# Substitutions in a minibinder against gamma-L-glutamyl-butirosin B gamma-glutamyl cyclotransferase

The surface that the binder covers on its target, gamma-L-glutamyl-butirosin B gamma-glutamyl cyclotransferase, consists mainly of helices and adjoining loops, with a hydrophobic patch bordered by charged side chains. The 71-residue binder approaches it with two helices and an N-terminal loop. All structures and binding changes described here are computed rather than measured.

Target sequence: MTPVRLPFFVYGTLRPGEVNHDLFLRGRVRCEEPGRLPGALLYDGPGYPYVVEEPHGGPVRGELVTADPGEYDELLTALDELEEYRPRDPRNLYERVAREVVRVADGTAVRAWVYVAAPSVAARLRSRGTLIGSGDWLTRRPAAPPPPPAPRTP

Starting binder sequence: NERRERRRDRRNGRLLYTSEEYKEFIMLLIGIRRRQQLLAEGGASEEERERFREEIAEYYRQIEEIRKRNQ

Modelled complex:
């Protein structure tokens, strides 16, 4: 077991009120609190957000989520699988990295896991991506509406 | 259902789904994301696009069925 256990910084579909929060985090977390990720930009891309690291960007808004102690290993595995992250795989769409996130309540830096755009995805997004200028997935005014869960069910 | 509730209540008190259900959610969500990406890329025929839309709708139905069982 690695000695590092970190909270997760969630900035998109894992945030409260979003579908993946209800599916994966509900019942598995002991604490959720507002956080801000500096040095990052938020892109829509498509239907899921990406963080692209940018030293002068940010902040991206989200939550610091602390897993219940008995849930940590399963949750980490589930989120890596959901994001299709594998260590050192050049086909990754996201990379899981540890970054300093500012806790809103007291302004302190908290090291947290963040899923950021993999290099190839980041390059595409910088070139022709749809920036979410507010840095906030929940209050976004997208250039196009995100695809809903569809009326494709009768 | 009894399986959903007793697992949630007995382990850490908060799990809503079994390990198999979490894996099923992951598979369905990855399938949806892949097809959304293919639709956005613009290389698919109209017949392929219609198939992708139908598959996405079916996957959302399956997710919702699991969620309804665990309400």
């Amino acid at each position: 077991m690695t000695p590092v256990r970190l909270p997760f910084f969630v900035y998109g579909t894992l945030r409260p009120g979003e579908v993946n929060h209800d599916l994966f985090l509900r019942g598995r977390v002991r604490c959720e609190e507002p956080g801000r990720l500096p040095g990052a930009l938020l892109y829509d891309g498509p239907g899921y957000p990406y963080v692209v690291e940018e030293p002068h960007g940010g902040p991206v808004r989200g939550e610091l989520v602390t897993a219940d102690p008995g849930e940590y290993d399963e949750l980490l595995t589930a989120l890596d699988e959901l994001e299709e992250y594998r260590p050192r795989d050049p086909r990754n769409l996201y990379e899981r990295v540890a970054r300093e996130v500012v806790r809103v309540a007291d302004g302190t830096a908290v090291r947290a896991w963040v899923y950021v755009a993999a290099p190839s995805v980041a390059a595409r997004l910088r070139s022709r991506g749809t920036l979410i200028g507010s840095g906030d997935w929940l209050t976004r005014r997208p250039a196009a509406p995100p695809p809903p869960p569809a009326p494709r069910t009768p | 259902n009894e399986r959903r509730e007793r697992r949630r209540d007995r382990r850490n008190g908060r799990l809503l789904y079994t390990s198999e259900e979490y894996k099923e959610f992951i598979m369905l969500l990855i399938g949806i994301r892949r097809r959304q990406q293919l639709l956005a890329e613009g290389g698919a025929s109209e017949e392929e696009r219609e198939r992708f839309r139908e598959e996405i709708a079916e996957y959302y139905r399956q997710i919702e069925e699991i969620r309804k069982r665990n309400q």

Every substitution is in the binder, and each variant is built on and compared with the running best, initially the starting design.

## 1. Arg14Tyr and Tyr22Arg

If Arg14Tyr and Tyr22Arg were made, predicted binding would be compromised. Binder Arg14 originally rests on target Gly27, and binder Tyr22 on target Phe24 and Arg28. The variant docks differently: Tyr14 only grazes target Pro149 and Ala150, and Arg22 finds no lasting partner. Either substitution could be responsible.

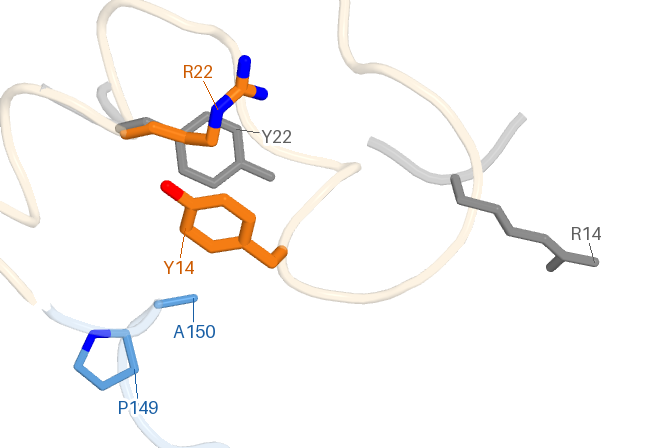
Arg14Tyr and Tyr22Arg with target Pro149 and Ala150, the old binder overlaid on the new pose (old side chains gray, new ones orange, target residues blue). The close-ups each come from a single predicted structure, whose polar contacts are dashed; a bond that most other predictions lack is treated as absent in the text.

## 2. Tyr22Gly and Arg33Asp

With Tyr22Gly and Arg33Asp, the running best is expected to remain by far the better binder. No reliable docking emerges. Binder Arg33 normally lies against target Tyr48, hydrogen-bonds to the Leu82 backbone and forms salt bridges with Glu83 and Glu84. Aspartate probably turns that attraction into repulsion, while glycine removes the ring at position 22 and may loosen the first helix.

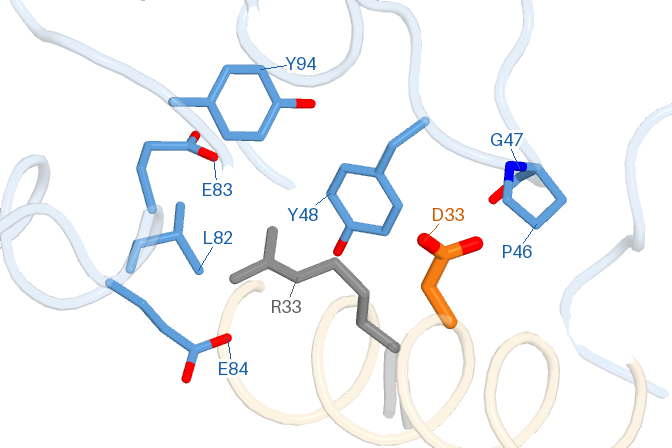
Arg33Asp overlaid on the earlier pose, with target residues including Tyr48, Leu82, Glu83 and Glu84.

## 3. Arg33Glu and Gln37Lys

Computed for Arg33Glu with Gln37Lys: much weaker binding, again without a dependable pose. Binder Gln37 has only marginal contact with target Tyr50 and Leu93 to lose. The likelier cause is therefore the acid at position 33, facing the target's glutamates, although neither substitution is tested alone.

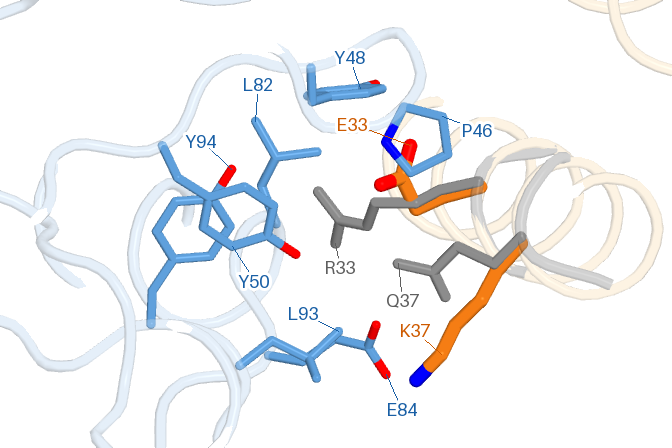
Arg33Glu and Gln37Lys overlaid on the earlier pose, with target residues including Tyr48, Tyr50, Glu84 and Leu93.

## 4. Ile30Phe and Ile56Arg

Ile30Phe together with Ile56Arg would probably compromise binding severely. Binder Ile30 sits against target Glu84, whereas Ile56, in the second helix, has no persistent target contact. The variant cannot be placed with confidence. A phenyl ring may crowd the interface, or arginine may disturb packing between the binder's helices.

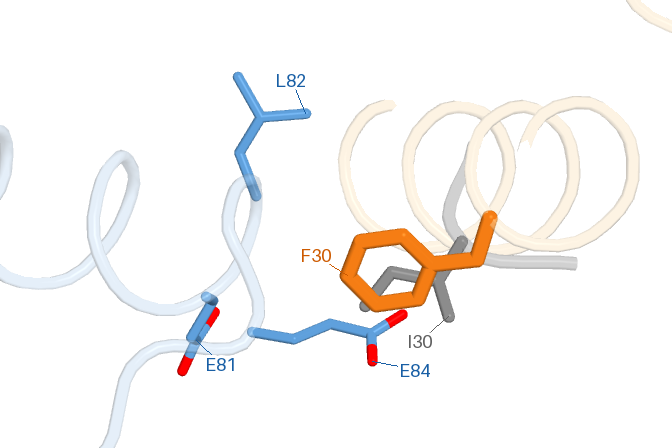
Ile30Phe with target Glu81, Leu82 and Glu84.

## 5. Arg11Leu

With Arg11Leu, the running best is predicted to be roughly matched. Neither side chain at this loop position engages the target consistently, so the lost charge seems to matter little in this design. The starting sequence is retained.

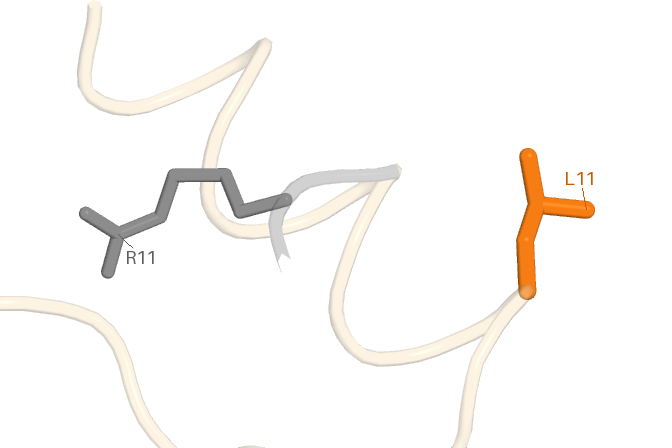
Arg11Leu, with the old binder overlaid on the new pose and no target residue near enough to draw.

## 6. Leu15Trp and Ser19Tyr

Computed for Leu15Trp with Ser19Tyr: weaker binding. Binder Leu15 lies against target Arg28 and Glu71, but tryptophan keeps neither contact, and the binder adopts another pose. Position 19 stays clear of the target as serine or tyrosine. The added aromatic bulk thus finds nothing to cover.

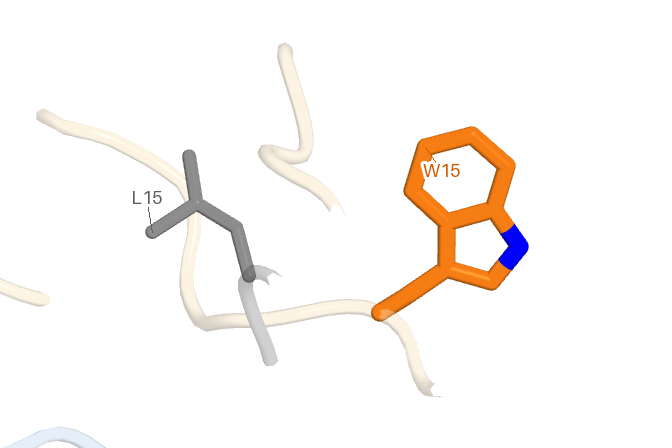
Leu15Trp, with the old binder overlaid on the new pose and no target residue within drawing range.

## 7. Gln37Arg

If Gln37Arg were made, modelled binding would be improved. Where glutamine merely brushes target Tyr50 and Leu93, arginine packs against Tyr48 and Leu93, hydrogen-bonds to Tyr48 and forms a salt bridge with Glu84. Its long stem and charged tip appear to suit this partly hydrophobic, partly acidic corner.

The gain comes despite the loss of contacts from binder Ile26 and Arg33 to target Leu82 (the latter a backbone hydrogen bond), and from binder Ala40 to target Pro46. Gln37Arg is carried forward.

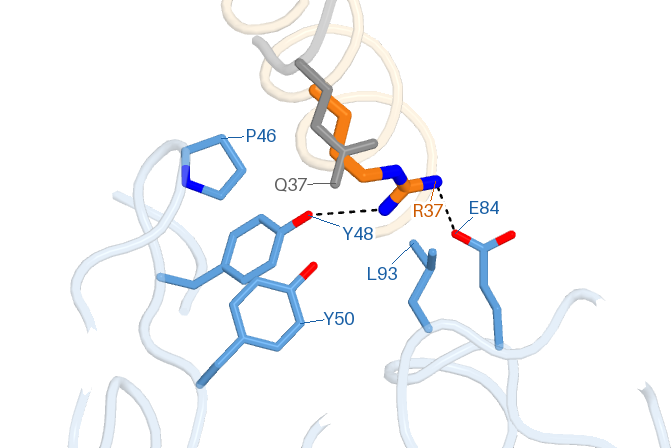
Gln37Arg with target Pro46, Tyr48, Tyr50, Glu84 and Leu93.

## 8. Ile30Val and Tyr60Glu

If Ile30Val and Tyr60Glu go ahead, the running best is predicted to stay far ahead. Valine keeps isoleucine's contacts with target Leu82 and Glu84, and neither residue at position 60 steadily touches the target. The pose nevertheless shifts, breaking binder Arg37's hydrogen bond to target Tyr48 and parting binder Arg67 from target Leu23.

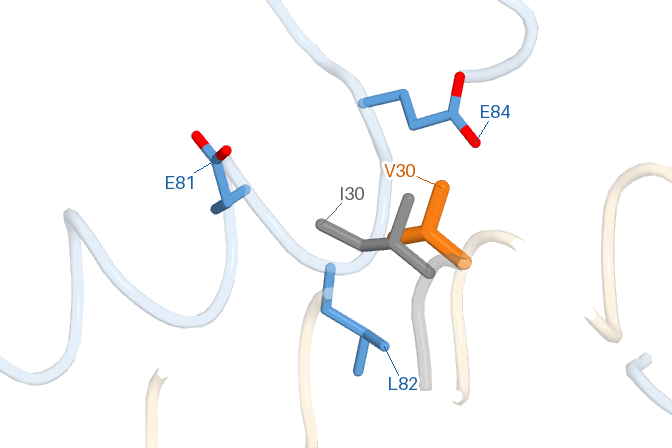
Ile30Val with target Glu81, Leu82 and Glu84.

## 9. Tyr60Glu

Computed for Tyr60Glu alone: weaker binding, in a different pose. The drop is smaller than with Ile30Val alongside. Binder Tyr60 meets target Pro149 in the starting design but has no steady partner in the running best, so direct contacts do not explain the result.

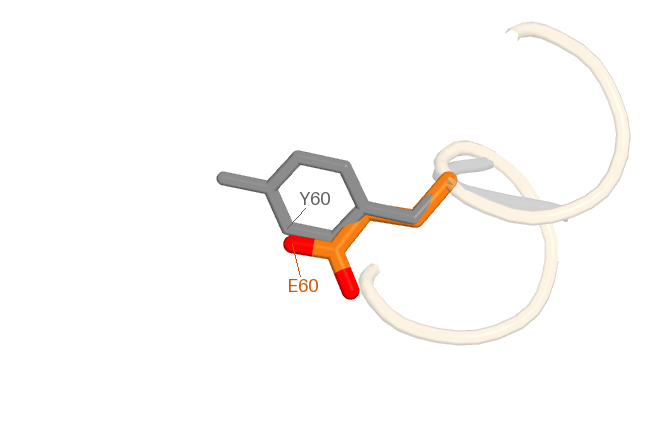
Tyr60Glu, with the old binder overlaid on the new pose and no target residue close enough to show.

## 10. Tyr60Ala

If Tyr60Ala were made, predicted binding would be badly compromised, with no trustworthy pose. Because alanine is neutral, unwanted charge cannot be the whole problem at this position. The tyrosine ring may instead support the binder's own structure.

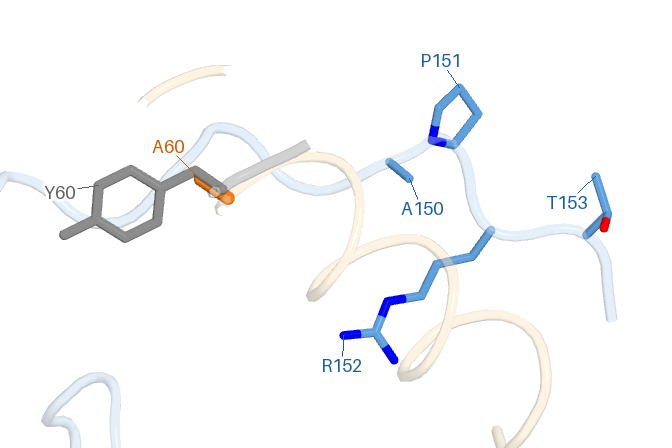
Tyr60Ala with target Ala150, Pro151, Arg152 and Thr153.

## 11. Tyr22Lys and Phe25Ile

With Tyr22Lys and Phe25Ile, the running best is predicted to be outperformed by a wide margin. Binder Tyr22 lies against target Phe24, Arg28 and Ala78. Lysine keeps the Arg28 contact, despite their like charges, and adds a salt bridge to Glu74. Binder Ile25 touches target Leu23 but gives up phenylalanine's contact with Phe24.

The pose shifts and the binder's loop gains polar contacts: Arg14 pairs with target Asp22, though close to the positive Arg26, and the Leu15 backbone hydrogen-bonds to that arginine. These links may explain the gain, but the two substitutions cannot be credited separately. Nor does a positive residue at position 22 guarantee the Glu74 bridge, since arginine makes none in variant 1. Both substitutions are carried forward.

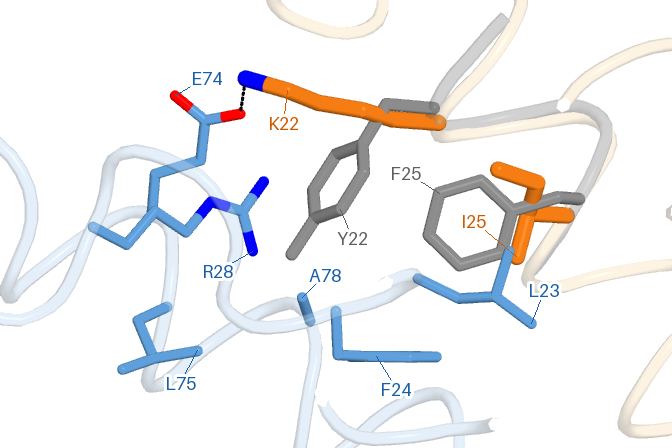
Tyr22Lys and Phe25Ile with target residues including Leu23, Phe24, Arg28 and Glu74.

## 12. Ile25Phe and Ile30Val

Computed for Ile25Phe with Ile30Val: weaker binding. Position 25 still meets target Leu23, position 30 still meets Leu82 and Glu84, and binder Arg34 newly rests on target Glu84. The cost may lie in the binder's loop, which loses the Arg14 salt bridge to target Asp22 and the Leu15 hydrogen bond to target Arg26.

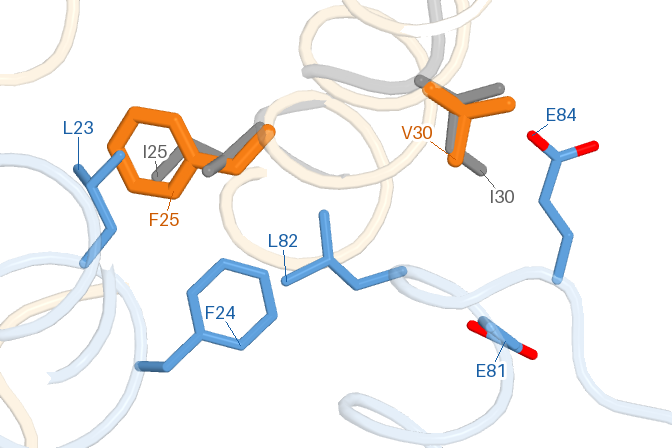
Ile30Val and Ile25Phe with target Leu23, Phe24, Glu81, Leu82 and Glu84.

## 13. Arg3Ser and Ile30Val

Arg3Ser combined with Ile30Val would probably impair binding. Position 3 has no regular target partner before or after, valine preserves the local packing, and binder Arg34 again reaches target Glu84. The same two loop links disappear, along with a hydrogen bond from binder Tyr17 to target Arg26. Contacts at the substituted positions do not account for this distant loosening.

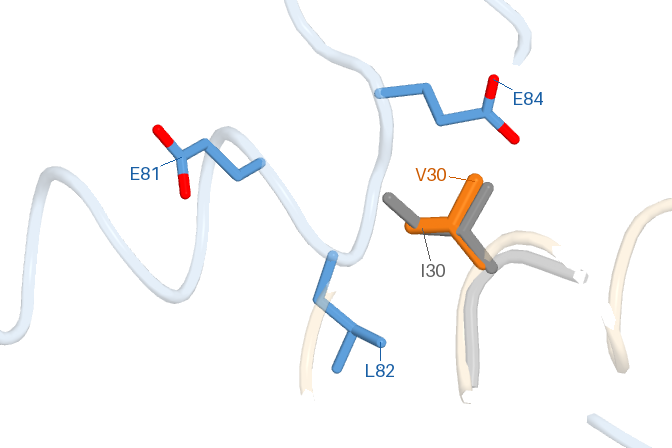
Ile30Val beside target Glu81, Leu82 and Glu84.

## 14. Ile30Val

With Ile30Val alone, the running best is expected to be about matched. Valine, one methylene smaller, still packs against target Leu82 and Glu84, binder Arg34 gains its contact with target Glu84, and the loop links survive. Valine by itself therefore does not explain the preceding two results. Ile30 is retained.

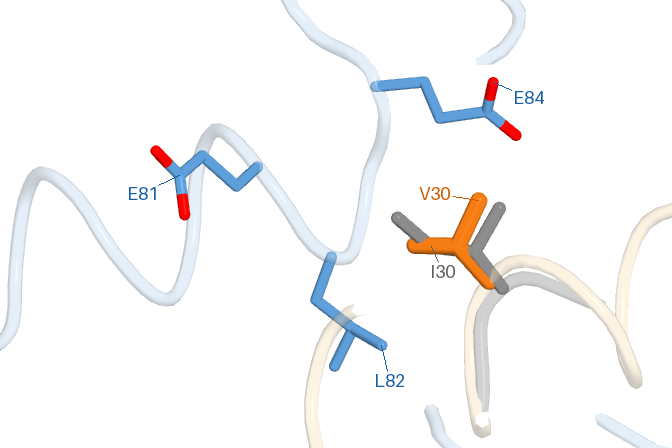
Ile30Val next to target Glu81, Leu82 and Glu84.

## 15. Tyr60Thr

Computed for Tyr60Thr: weaker binding. Neither side chain holds a target contact, yet the pose shifts and the binder's loop loses the Arg14 salt bridge and Leu15 hydrogen bond. As with glutamate and alanine, removing the ring may alter how the binder presents its interface.

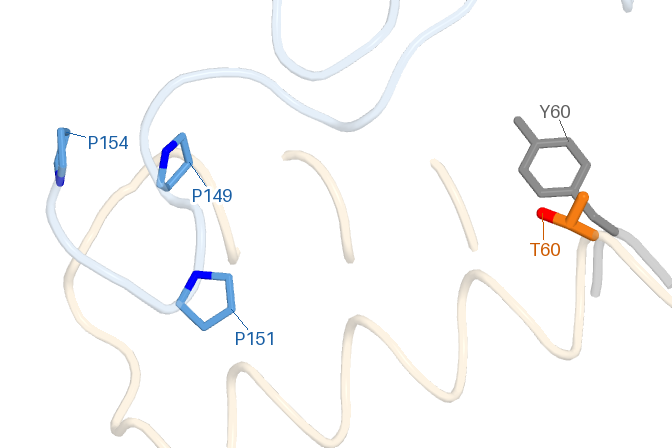
Tyr60Thr with target Pro149, Pro151 and Pro154.

## 16. Arg3Ser and Ile25Phe

If Arg3Ser and Ile25Phe were made, predicted binding would be improved. Position 3 remains away from the target, while the restored Phe25 covers target Phe24 as well as Leu23. Fuller coverage of this hydrophobic patch is a plausible cause, but neither substitution is isolated, and each scores as a predicted loss when paired with Ile30Val. Both are carried forward.

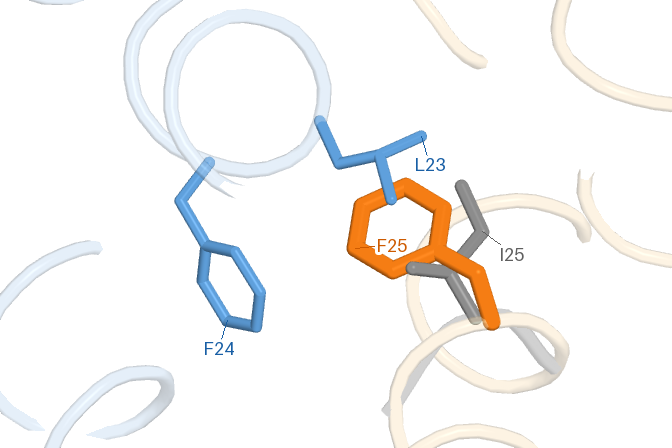
Ile25Phe with target Leu23 and Phe24.

## The final design and the target's preferences

Variant 16 is the best design overall, with a confidently modelled interface and far better predicted binding than the start. Its net substitutions are Arg3Ser, Tyr22Lys and Gln37Arg.

Final binder sequence: NESRERRRDRRNGRLLYTSEEKKEFIMLLIGIRRRQRLLAEGGASEEERERFREEIAEYYRQIEEIRKRNQ

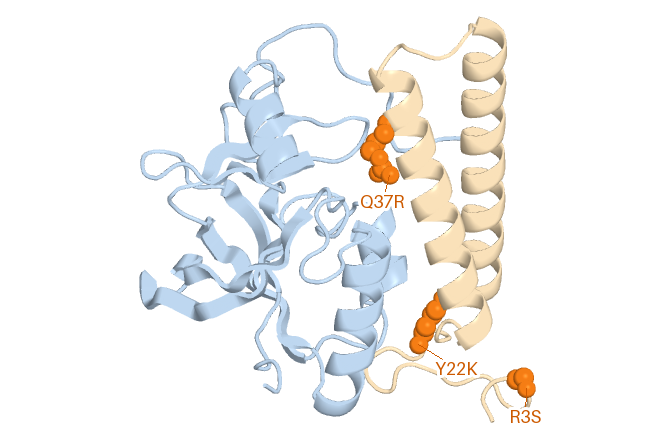
The final complex, with the target pale blue, the binder pale orange and side chains that differ from the start as orange spheres.

The predictions favor a hydrophobic centre, with binder Phe25, Ile26, Leu29 and Ile63 together covering target Leu23, Phe24, Ala78 and Leu82. Beside it, they favor long, positive side chains facing the target's acids: Arg33 at Glu83, Arg34 and Arg37 at Glu84, Lys22 at Glu74, and Arg14 and Arg67 at Asp22. Arg37, which also engages target Tyr48 and Leu93, is the only gain traced to a single substitution.

The favored pose also holds the binder's loop against target Arg26 through Leu15, Leu16 and Tyr17. Binder Arg11, dispensable at the start, now pairs with target Asp68.

Isoleucine is the safer choice at position 30, since valine is tolerated only on its own. The predictions disfavor replacing Tyr60, despite its lack of steady target contact. On the evidence of paired substitutions, they also argue against acids at position 33 and bulky aromatics at positions 14, 15 and 30.